Mutating an antibody Fv against a bacterial zinc-dependent hydrolase

The target was a Zn-dependent hydrolase from Bacillota, possibly just one domain of it.

Target sequence: MIVVVSINMKEFKIAAGPDIISRGFVYMRESGDLISEAQVLISKHLEKVLERKTNQWSEIKNEITETLAPFLYERTKRRPMILPIIMEI

The site was helical, spanning S36 to R52 and E63 to R75, with many charged residues around a few hydrophobic ones such as V40, L41 and F71. All structures and binding outcomes here were predicted by computer, not measured.

Starting Fv: VH: EVQLQQSGGELAKPGASVKMSCKSSGYTFTDHYMHWAKQAAGAGLEWIGYIQPKNGLTAYNAAFKGKATLAADKSSSTAYMAAAALTSEDSAVYYCAREQNFALAYWGQGTTLTVSS VL: DVLMTQAPLTLPVSLGDQASISCRSSQAYVFSNGIEYLEWYLQKPGQSPALLIYKASNRASGVPDRFSGSGSGTDFTLKISRVEAEDLGVYYCFQDNLLTMTFGGGTKLEIK

Binder residues carry H: or L: for the heavy or light chain, numbered sequentially along each, and target residues have no prefix. Each round mutated the incumbent, the best design up to that point.

In round 1, the H:Y33G + L:L99F variant looked like neither a better nor a worse binder than the incumbent in the predictions. Glycine gave up the tyrosine's packing on K44 and E47 and its hydrogen bond to E47. The phenylalanine kept L41 and F71 and traded V40 for P70 and E74, so a gain may have masked a loss.

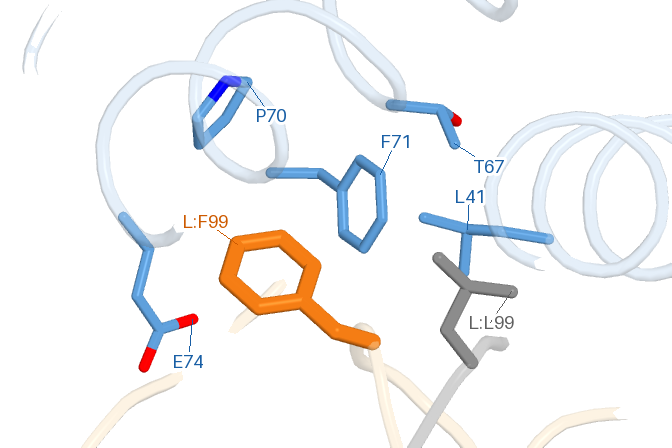
L:L99F near L41, P70, F71 and E74, the old binder overlaid on the new pose, with the old side chain gray, the new one orange and target residues blue. Only one of the repeated predictions is pictured each time, with dashes for its possible hydrogen bonds; the text follows the consensus of the predictions, so the two can differ.

Round 2, L:S32D + L:Y37F, was predicted to bind far worse, and no reliable pose emerged. L:S32 had grazed E63, which could repel an aspartate, and phenylalanine lacked the hydroxyl that had bonded L:Y37 to E51. Either might have been responsible.

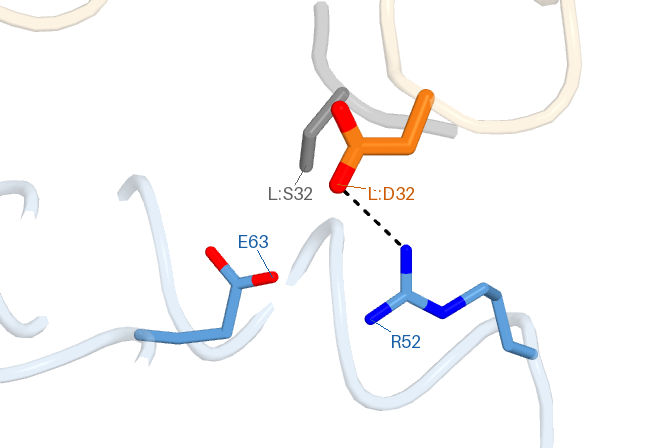
L:S32D with target R52 and E63.

With L:F31R + L:T100H in round 3, predicted affinity rose, and the pair joined the incumbent. L:F31 had packed on H45, K48 and V49, whereas arginine formed a salt bridge with E63 and hydrogen bonds to H45 and T67. The histidine bonded to E74 from a previously idle position. Both plausibly suited this acidic stretch, though neither was tested alone.

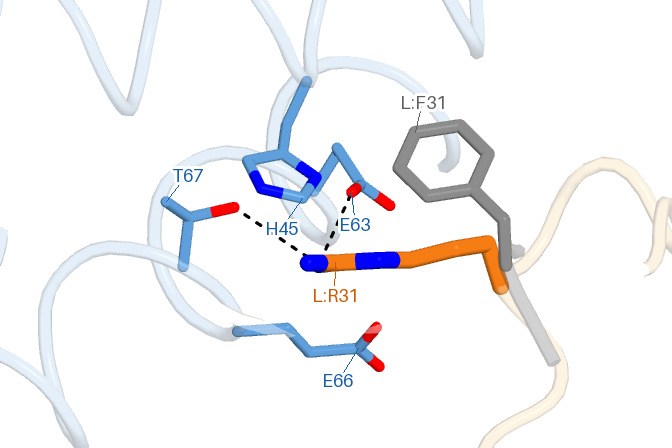
L:F31R with H45, E63, E66 and T67, the old binder overlaid on the new pose.

In round 4, H:F102H was predicted to leave binding unchanged. Histidine still packed on E47 and K48 and replaced packing on E51 with a hydrogen bond, apparently an even exchange.

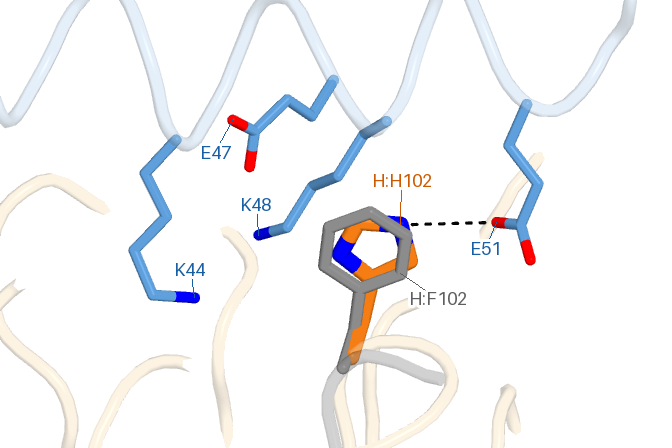
H:F102H with K44, E47, K48 and E51.

The L:N33W variant of round 5 looked like a better binder in the model and became the incumbent. Asparagine had made backbone hydrogen bonds with K48 and R52 and packed on R52. Tryptophan lay across K48, V49, R52 and E63 and bonded to E63, its broad ring probably suiting the greasy stems of these long side chains. Nearby, L:R31 left H45 and added a salt bridge to E66.

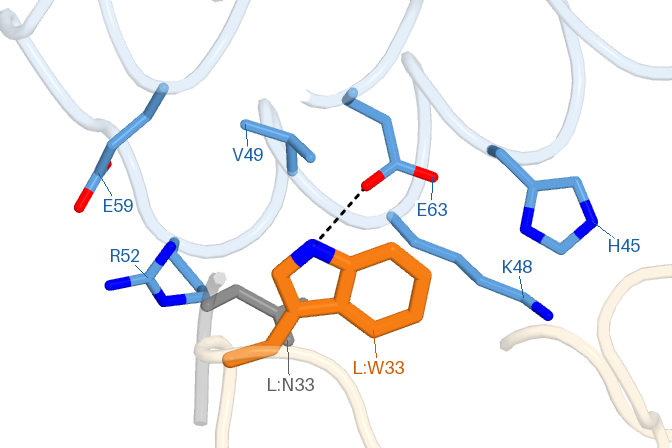
L:N33W with K48, V49, R52 and E63.

Round 6, H:T58A + L:L99V, was expected to bind about as well as the incumbent. Valine exchanged leucine's packing on P70, F71 and E74 for L41, while H:58 only brushed E37 and V40 with either side chain.

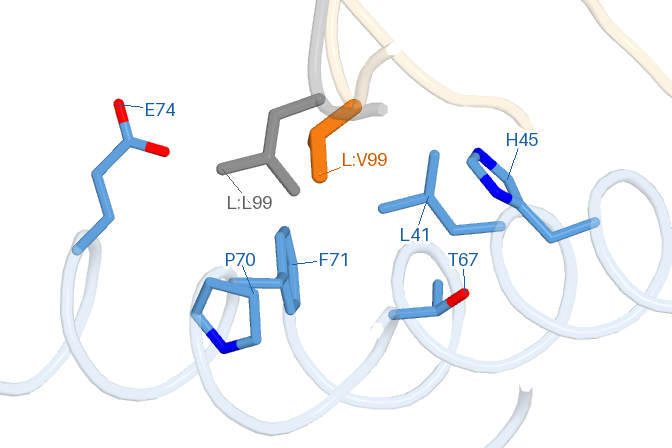
L:L99V with L41, P70, F71 and E74.

With H:N101R + L:L99V in round 7, predicted affinity stayed about where it was. The arginine merely grazed E51, where asparagine had made no lasting contact. Valine packed on L41 and F71, again suggesting that this patch accepted a smaller hydrophobe.

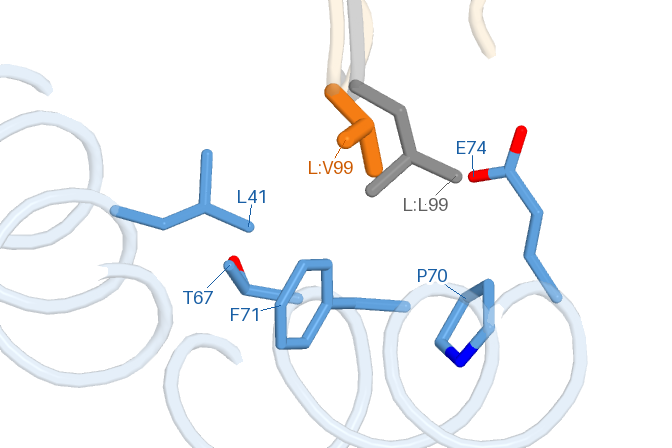
L:L99V with L41, T67, P70, F71 and E74.

In round 8, H:Y33A was predicted to weaken binding greatly. Alanine lost the packing on K44 and E47 and the bond to E47, and H:E99 now sat close to the like-charged E47. The tyrosine evidently mattered here. Glycine had been tolerated in round 1, alongside L:L99F in an earlier design, and the contacts did not settle why.

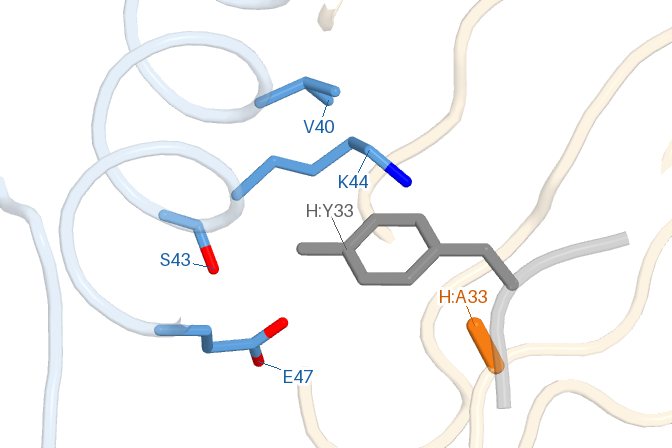
H:Y33A with V40, S43, K44 and E47.

The H:E99Y + H:F102G variant of round 9 looked like a far worse binder in the model, and its pose shifted. Tyrosine packed on K44 and bonded to K48 but forfeited the K44 salt bridge, while glycine removed the ring that had covered E47, K48 and E51. Either loss could have unseated the heavy chain.

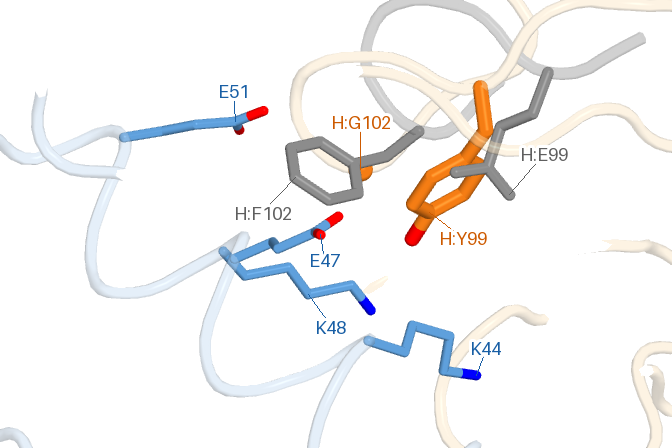
H:E99Y + H:F102G with K44, E47, K48 and E51.

Round 10, H:N101R + L:M101E, was expected to bind much like the incumbent. The arginine again only skimmed E51, and glutamate turned methionine's packing on K44 into a salt bridge. K44 already had a partner in H:E99, so a second may have added little.

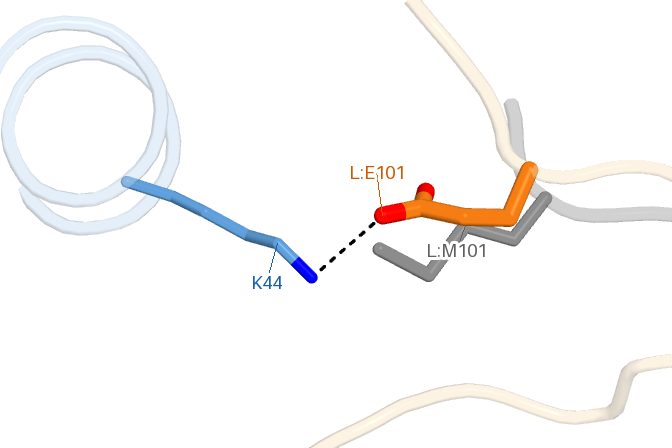
L:M101E with K44.

With H:Y33M + H:T58I in round 11, predicted affinity fell sharply. Methionine kept K44 but lost E47, and isoleucine stayed at the margin near V40. Given round 8, losing the tyrosine was the likelier cause.

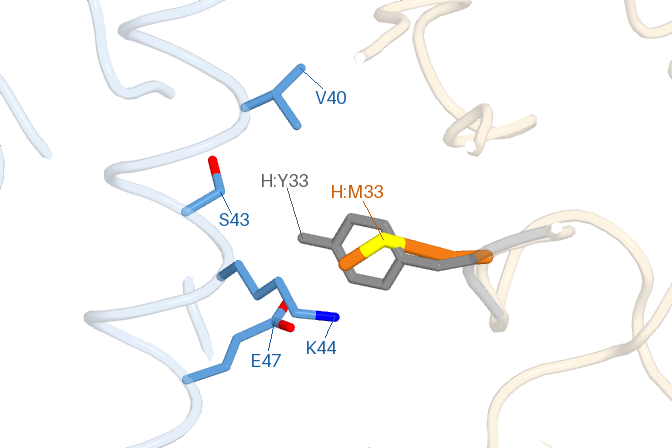
H:Y33M with V40, S43, K44 and E47.

In round 12, L:R31S + L:Y37D was predicted to weaken binding severely, with a shift in pose. Serine abandoned the salt bridges to E63 and E66 and hardly reached H45. Aspartate replaced ring packing on K48 with a salt bridge, which did not rescue the pair.

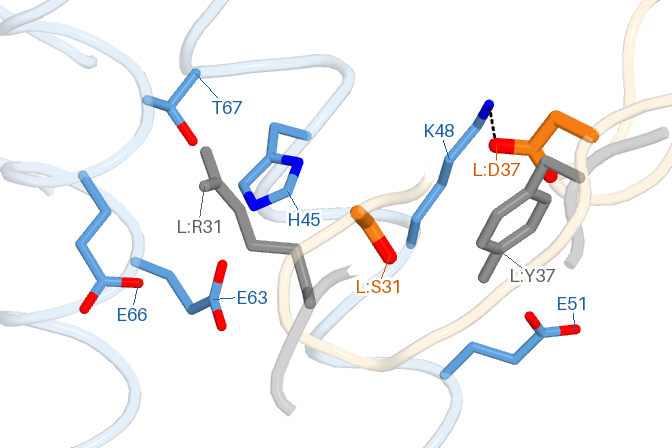
L:R31S + L:Y37D with H45, K48, E51, E63 and E66.

The L:D96Q + L:L99R variant of round 13 looked like a worse binder in the model. Glutamine reduced the K48 salt bridge to a backbone hydrogen bond. Arginine packed on L41 and F71 and paired with E74, but L:H100 lost its bond there, so the new charge may simply have displaced an existing partner.

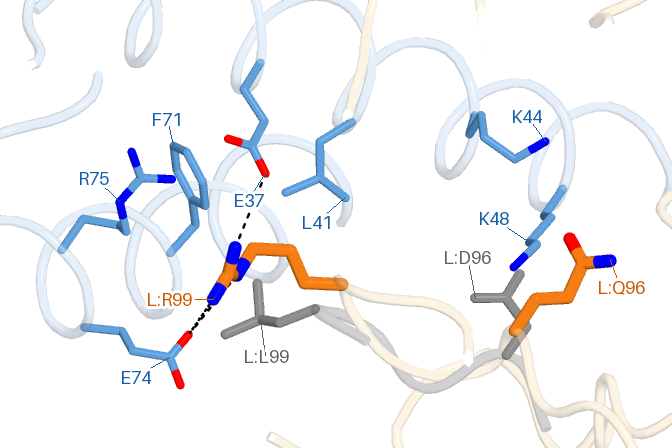
L:D96Q + L:L99R with L41, K48, F71 and E74.

Round 14, H:Y33F + L:R31Q, was expected to bind worse than the incumbent. Phenylalanine packed on V40 and K44 but lost E47, and glutamine left E63 and E66 for a glancing contact with H45. Both mutations thus withdrew partners from target glutamates.

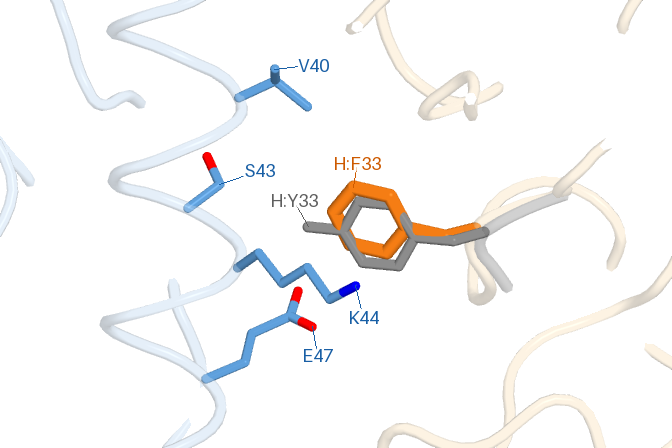
H:Y33F with V40, S43, K44 and E47.

With H:F102Y + L:I35M in round 15, predicted affinity fell steeply. Tyrosine kept the packing on E47, K48 and E51 and added a bond to the E47 backbone, while L:35 only brushed R52 before and after. The contacts did not explain the drop.

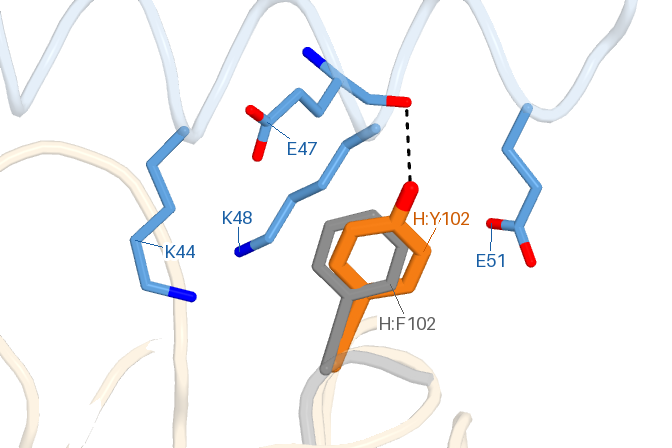
H:F102Y with K44, E47, K48 and E51.

In round 16, H:Y33F + H:Y50F was predicted to weaken binding. H:F50 packed on V40 and K44 just as tyrosine had, while H:F33 again lost E47. That pointed toward the H:Y33 hydroxyl, without isolating it.

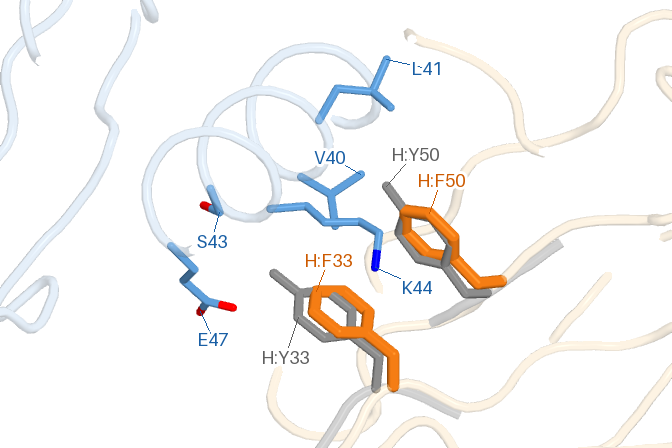
H:Y33F + H:Y50F with V40, K44 and E47.

The H:T58A + L:N97I variant of round 17 looked like a better binder in the model and became the incumbent. H:58 remained peripheral, and L:97 held no persistent target contact either way. H:Y33 gained a bond to the K44 backbone and L:M101 stopped packing on K44, so the effect was probably indirect, perhaps through loop shape. Neither mutation was tested alone.

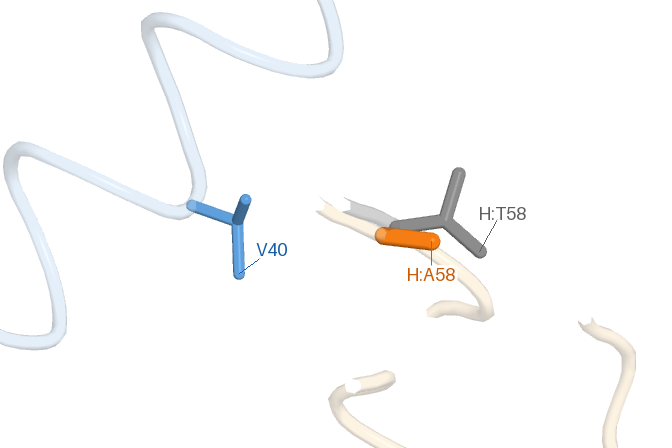
H:T58A with V40.

That last incumbent was the best design overall, predicted to bind far better than the start, with a confidently modelled interface. It carried H:T58A + L:F31R + L:N33W + L:N97I + L:T100H.

Final Fv: VH: EVQLQQSGGELAKPGASVKMSCKSSGYTFTDHYMHWAKQAAGAGLEWIGYIQPKNGLAAYNAAFKGKATLAADKSSSTAYMAAAALTSEDSAVYYCAREQNFALAYWGQGTTLTVSS VL: DVLMTQAPLTLPVSLGDQASISCRSSQAYVRSWGIEYLEWYLQKPGQSPALLIYKASNRASGVPDRFSGSGSGTDFTLKISRVEAEDLGVYYCFQDILLHMTFGGGTKLEIK

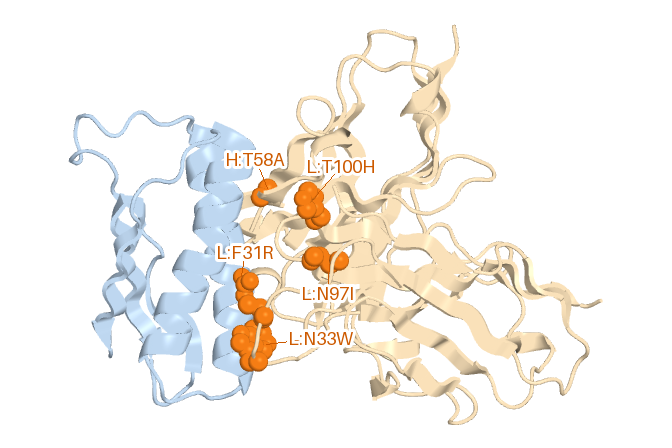
The final complex, target pale blue and binder pale orange, with side chains that differ from the start as orange spheres.

The predictions favored a binder that laid aromatic rings along the target's long side chains and matched their charged tips. That meant tyrosine at H:33 for K44 and E47, tryptophan at L:33 over K48, V49 and R52, and phenylalanine or histidine at H:102. H:Y50 on V40 and K44 and L:Y37 on K48 completed the rings. The acidic stretch was best served by arginine at L:31 for E63 and E66, together with histidine at L:100 for E74. The favored design also kept H:E99 against K44, L:D96 against K48, H:K65 against E37 and L:K55 against E51, and a hydrophobe at L:99, of no strict size, near F71.

The predictions argued against replacing H:Y33 and, less cleanly because the mutations came in pairs, against removing the charge at L:31, H:99 or L:96, replacing L:Y37, stripping the ring from H:102, or placing an acid near E63. An extra salt bridge or hydrogen bond was not, by itself, enough to improve predicted binding.